Mutating an antibody Fv against an SLH domain-containing protein

The target, an SLH domain-containing protein from Eubacteriales, is represented by this sequence: MEQGLTDTFHPDTPATRADTVTYLWKLAGKPSANDTVTFTDVAPGTEYADAVAWAVEQGITSGTSATTFSPDTTCTRGQIVTFLYRNFAE

The starting Fv has these VH and VL sequences: VH: QVQLVQSGAEVKKPGSSVKVSCKASGGTFSKSFFSWVRQAPGQGLEWMGRITVKSGIANYAQKFQGRVTITADKSTSTAYMELSSLRSEDTAVYYCARDEKVRLGGSYILAMAVWGQGTAVTVSS VL: DIQMTQSPSSLSASVGDRVTITCRASQSVSEFLSWYQQKPGKAPKLLIYAADNLQSGVPSRFSGSGSGTDFTLTITSLQPEDFATYYCQQSFGFGVTFGQGTKVEIK

The site combines helical residues of the target, including Thr20, Val21, Glu57 and Phe83, with loops around Asp35 to Phe39 and Gly59 to Ala66. Numbering is sequential along each chain. All structures and binding effects here are computational predictions rather than laboratory measurements. The starting Fv, which cannot be placed reliably on the target, is the first running best.

The first candidate carries VL p.Phe32Leu, and the predicted verdict is neutral. This CDR-L1 mutation replaces an aromatic ring with a smaller aliphatic group. Neither version has a dependable pose, so contacts cannot explain the result. Phe32 stays.

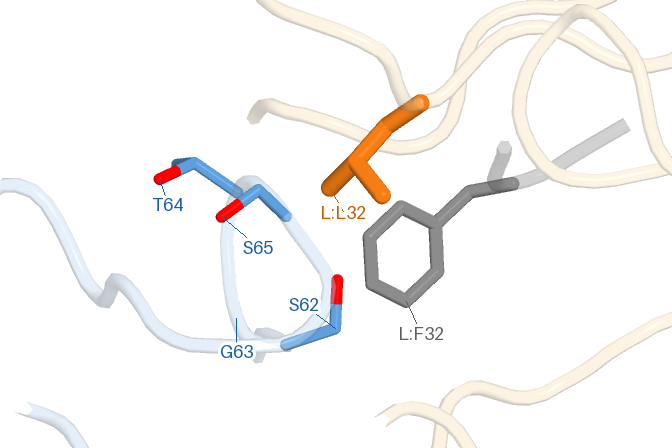
VL p.Phe32Leu beside target Ser62 to Ser65, with the old side chain gray, the new one orange and target residues blue. In every panel, a dashed line is a polar contact in that particular model; the discussion ignores those that don't recur across predictions.

The VH p.Leu104Tyr variant's predicted affinity rises above the running best. The complex now has a credible pose, in which this CDR-H3 tyrosine rests against target Ala66. A broad ring plausibly covers that small loop residue better than leucine can. The mutation is carried forward.

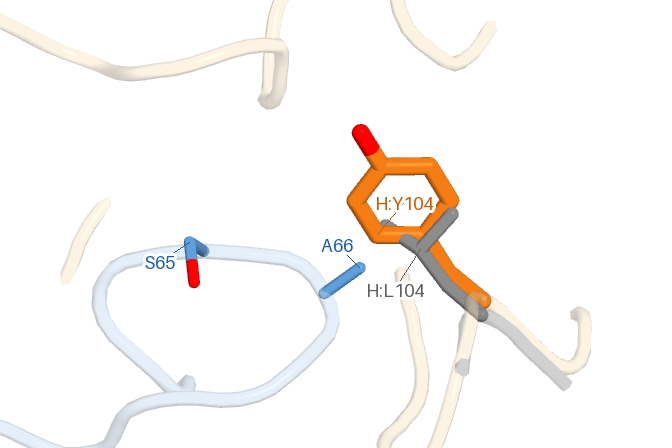
VH p.Leu104Tyr with target Ser65 and Ala66.

One would expect VH p.Lys101Tyr to bind more weakly than the running best. Lys101, in CDR-H3, hydrogen-bonds to the backbone of target Glu57, whereas the tyrosine variant has no settled pose. A flexible, positively charged donor probably reaches that backbone more readily than a rigid ring. Lys101 is retained.

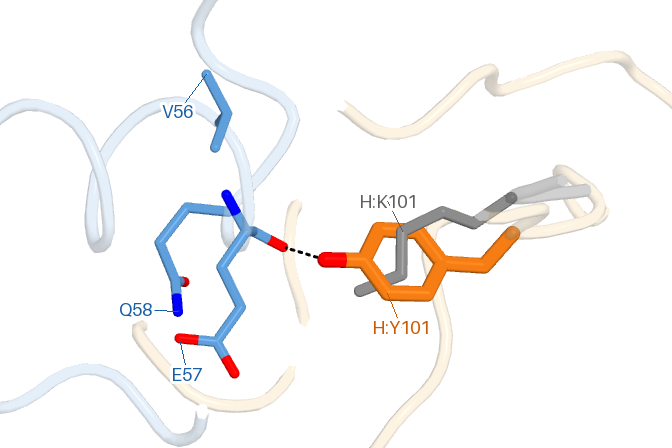
VH p.Lys101Tyr with target Val56, Glu57 and Gln58.

The VH p.Tyr108Lys mutant looks, in the model, like a large step backward. The CDR-H3 tyrosine lies against target Val37 and Glu57, and with lysine the placement becomes uncertain. Despite the nearby glutamate, a positive charge seems a poor substitute for nonpolar surface. Tyr108 remains.

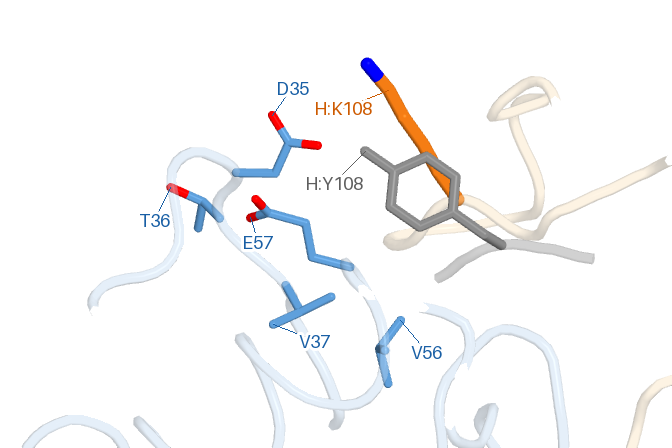
VH p.Tyr108Lys with target Asp35 to Val37, Val56 and Glu57.

For VL p.Ser30Gly, the computed verdict is neutral. In CDR-L1, serine hydrogen-bonds to the backbone of target Thr64, which glycine only grazes. VL Gly93 also loses its backbone bond with target Ser62, while VH Ile57 gains contact with target Phe83. These changes may offset one another, and the running best stands.

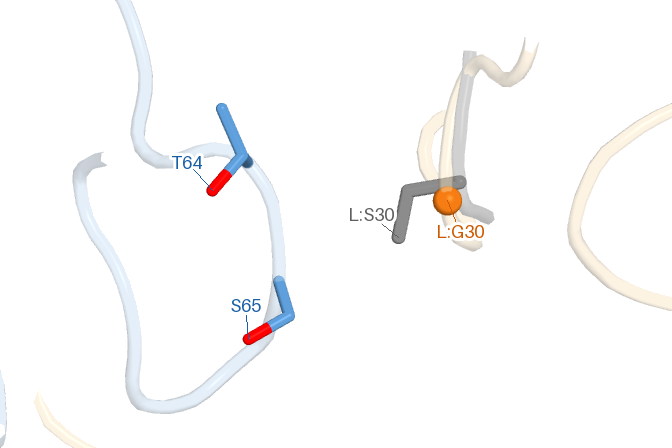
VL p.Ser30Gly with target Thr64 and Ser65.

With VH p.Leu110Met, modelled affinity stays about level with the running best. The CDR-H3 leucine sits against target Gly59, but methionine hardly reaches it. VH Ile57 again meets target Phe83, and VH Gly106 loses its backbone bond with target Thr38. Either hydrophobic side chain appears acceptable, and leucine is kept.

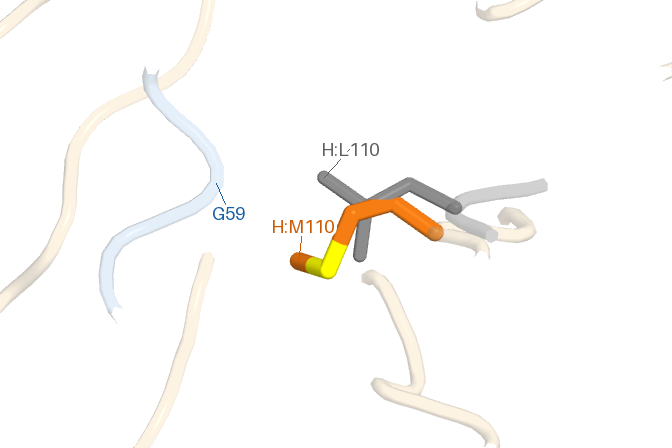
VH p.Leu110Met with target Gly59.

VL p.Phe94Gln is expected to weaken binding relative to the running best. This CDR-L3 ring nestles among target Thr20, Val21, Ile60, Thr61 and Cys75, and glutamine leaves the pose unresolved. A polar amide is presumably ill suited to this largely nonpolar patch. Phe94 stays.

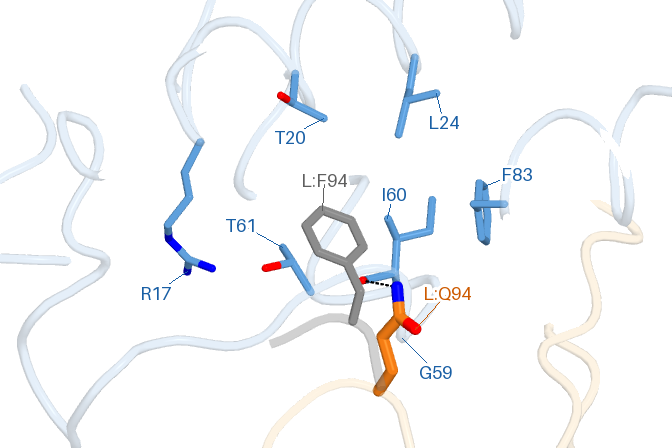
VL p.Phe94Gln with target residues including Thr20, Ile60, Thr61 and Phe83.

The double mutant VL p.Gly93Thr with VL p.Phe94Asn looks like a large predicted setback. No reliable pose remains to show either the ring's packing or the hydrogen bonds from the Gly93 backbone to target Thr61 and Ser62. Threonine may crowd that close approach, and asparagine is small and polar, but their effects cannot be separated. Neither is adopted.

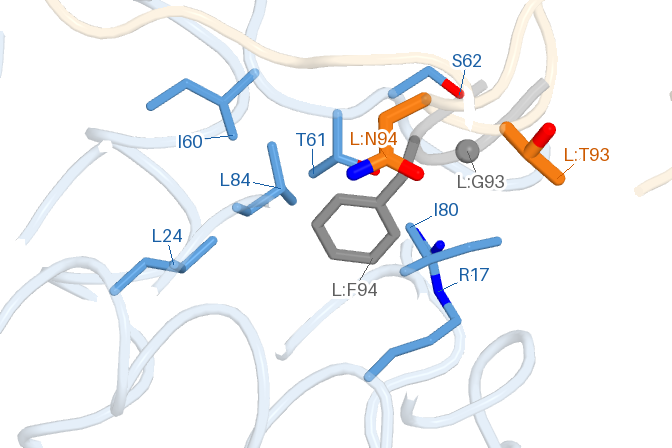
VL p.Gly93Thr and p.Phe94Asn laid onto the earlier design's pose, with target residues including Ile60, Thr61 and Ser62.

The predicted verdict on VH p.Gly106Ala is a gain. The CDR-H3 glycine forms backbone bonds with target Thr38 and Ala66; alanine keeps only the latter but adds packing against target Phe39. Elsewhere, VH Ile57 meets target Phe83, VH Tyr108 meets target Val56, and VH Ser107 bonds to the backbone of target Gly63. The methyl group may fill a small gap and steady the loop. This candidate becomes the running best.

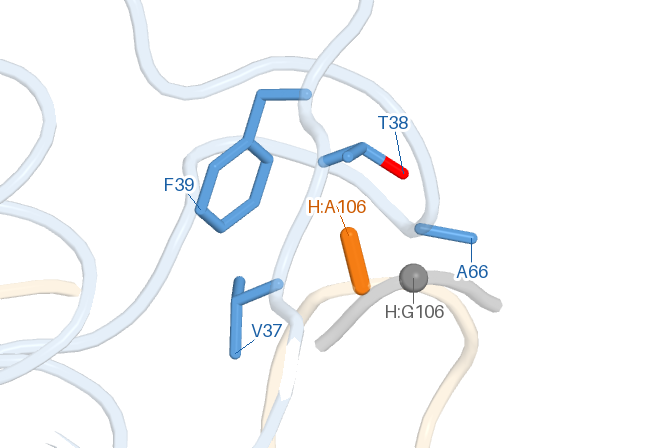
VH p.Gly106Ala with target Val37 to Phe39 and Ala66.

The VH p.Tyr104Asn variant's predicted affinity sinks far below the running best. Tyrosine by now covers target Ser65 and Ala66, whereas asparagine gives no trustworthy placement. Since leucine also fares worse here, the broad ring probably matters more than polarity or hydrophobicity alone. Tyr104 is retained.

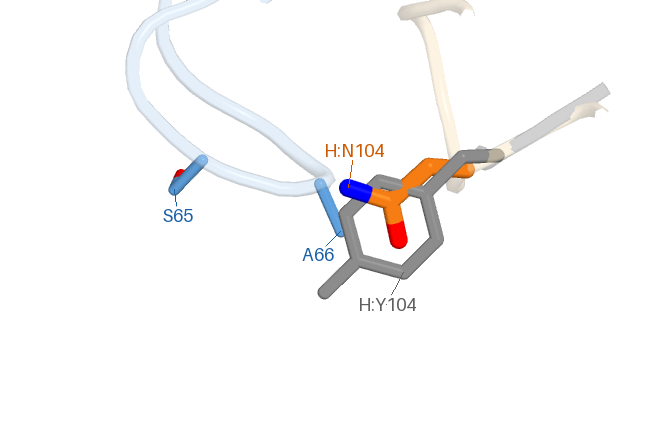
VH p.Tyr104Asn with target Ser65 and Ala66.

One would expect VL p.Ser30Asp combined with VL p.Phe92Ile to bind more tightly than the running best. Ser30 now only brushes target Thr64 and Ser65, while aspartate settles against Ser65. In CDR-L3, isoleucine preserves the phenylalanine's contact with target Thr64, and elsewhere VH Leu110 loses its packing with target Gly59. Compact side chains may suit this polar loop, but neither mutation can be credited alone. Both are carried forward.

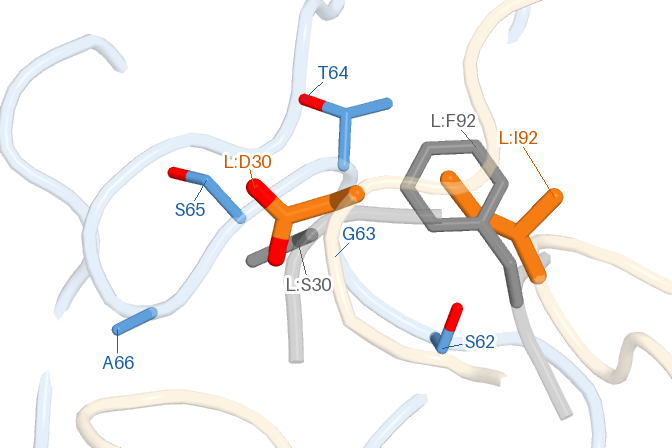
VL p.Ser30Asp and p.Phe92Ile with target Ser62 to Ala66.

The VH p.Ala106Phe mutant looks like a large step backward in the prediction. Alanine touches target Phe39 and holds a backbone bond with target Ala66, but phenylalanine leaves the Fv without a convincing pose. The space apparently admits a methyl group and not a ring. Ala106 stays.

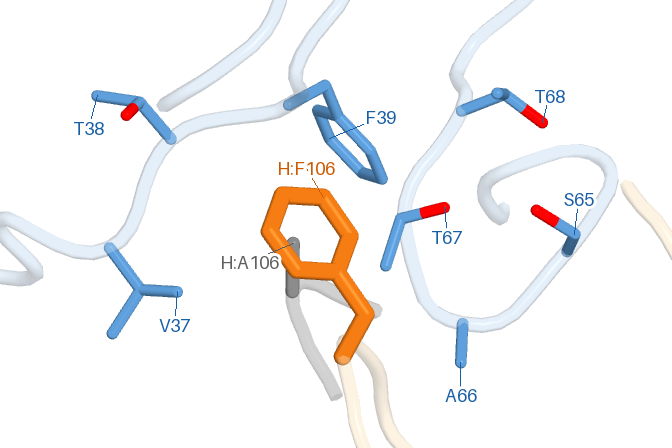
VH p.Ala106Phe laid onto the earlier design's pose, with target Val37 to Phe39 and Ser65 to Thr68.

For VL p.Asp30Tyr, the computed verdict is a large loss. Aspartate's contact with target Ser65 gives way to tyrosine's with target Thr64, a shift that hardly explains so large an effect. Glycine, serine and aspartate are all tolerated here, so bulk is the likeliest difficulty. Asp30 remains.

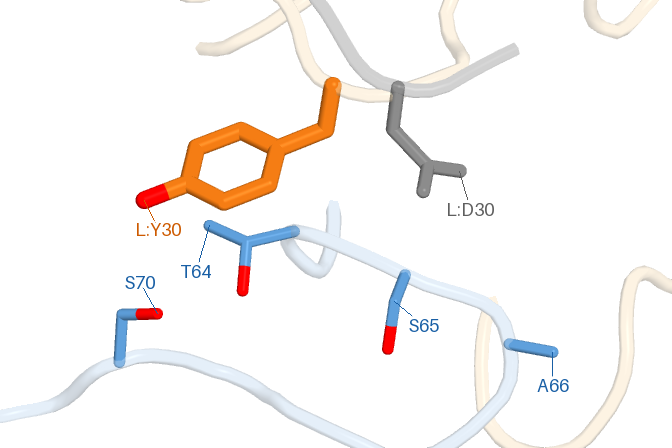
VL p.Asp30Tyr with target Thr64 to Ala66 and Ser70.

With VH p.Phe33Ile, modelled affinity rises above the running best. The CDR-H1 ring presses on target Gln58, whereas isoleucine only skims Gln58 and Gly59. VH Arg50 gains a hydrogen bond to the backbone of target Ile60, and VH Gln62 gains contact with target Gly78. Hydrogen bonds from VH Thr52 to the target Gln58 backbone and from VH Thr69 to target Arg86 disappear. The smaller residue may help indirectly, by letting the VH domain reseat. The mutation is kept.

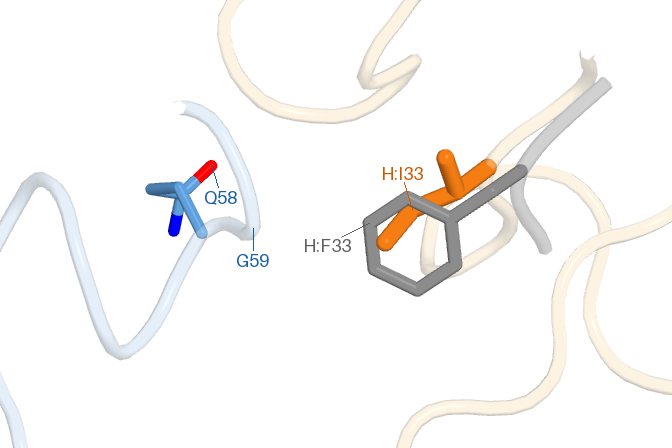
VH p.Phe33Ile with target Gln58 and Gly59.

VH p.Tyr108Val is expected to bind about as tightly as the running best. Tyrosine now hydrogen-bonds to target Asp35 and lies against target Val56 and Glu57; valine retains only the Val56 contact. Set beside the earlier lysine result, this suggests that nonpolar packing matters more than the hydroxyl. Tyrosine stays in place.

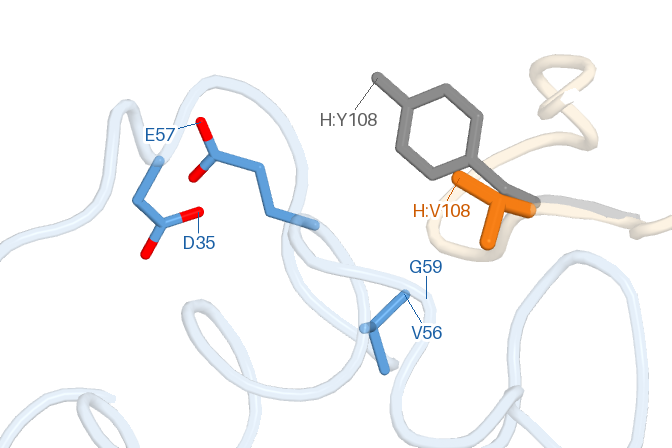
VH p.Tyr108Val with target Asp35, Val56, Glu57 and Gly59.

The VH p.Lys54Glu mutant looks essentially unchanged in predicted binding. In CDR-H2, lysine makes only glancing contact with target Gln58, while glutamate both rests against it and hydrogen-bonds to it. The cost of shedding water may cancel the benefit of that bond. Lys54 is retained.

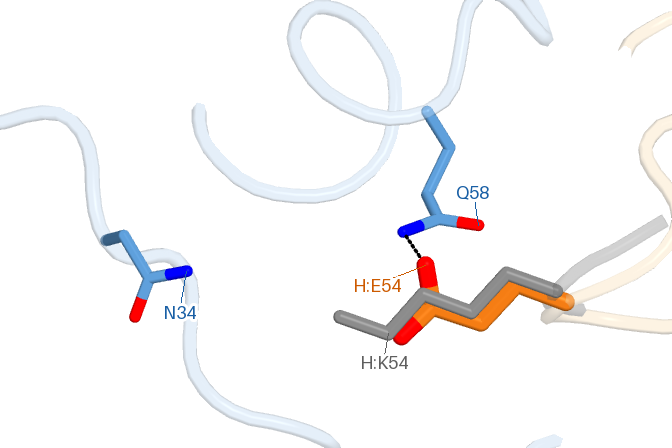
VH p.Lys54Glu with target Asn34 and Gln58.

The best design overall carries VH p.Phe33Ile, p.Leu104Tyr and p.Gly106Ala with VL p.Ser30Asp and p.Phe92Ile. It has a well-defined modelled interface and is predicted to bind far better than the start.

Its sequences are: VH: QVQLVQSGAEVKKPGSSVKVSCKASGGTFSKSIFSWVRQAPGQGLEWMGRITVKSGIANYAQKFQGRVTITADKSTSTAYMELSSLRSEDTAVYYCARDEKVRYGASYILAMAVWGQGTAVTVSS VL: DIQMTQSPSSLSASVGDRVTITCRASQSVDEFLSWYQQKPGKAPKLLIYAADNLQSGVPSRFSGSGSGTDFTLTITSLQPEDFATYYCQQSIGFGVTFGQGTKVEIK

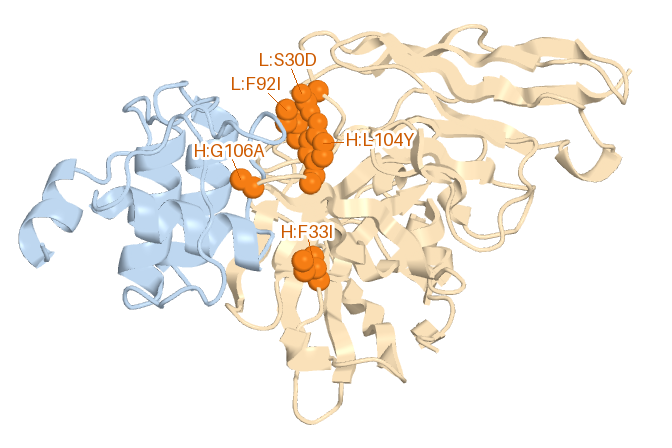
The final complex, with the target pale blue, the binder pale orange and side chains that differ from the start as orange spheres.

Against this target, the predictions favor fitted nonpolar packing combined with hydrogen bonds to exposed backbone. CDR-H3 does best with a broad aromatic at VH 104 over target Ser65 and Ala66, alanine at VH 106 against target Phe39, and a flexible donor such as lysine at VH 101 for the target Glu57 backbone. VH 108 accepts tyrosine or valine against target Val56. CDR-L3 appears to need the ring of VL Phe94 among target Thr20, Val21 and Cys75, while VL Gly93 supplies backbone bonds to target Thr61 and Ser62. Isoleucine is favored over phenylalanine at VH 33, and VL Asp30 and Ile92 are favored as a pair.

Several untested residues support the modelled interface: VH Arg50 and Asn59 bond to the target Ile60 backbone, VH Ile57 lies against target Trp54, Ile60 and Phe83, and VH Arg103 forms a salt bridge with target Asp35. The predictions argue against large rings at VH 101, VH 106 and VL 30, polar amides at VH 104 and VL 94, and lysine at VH 108.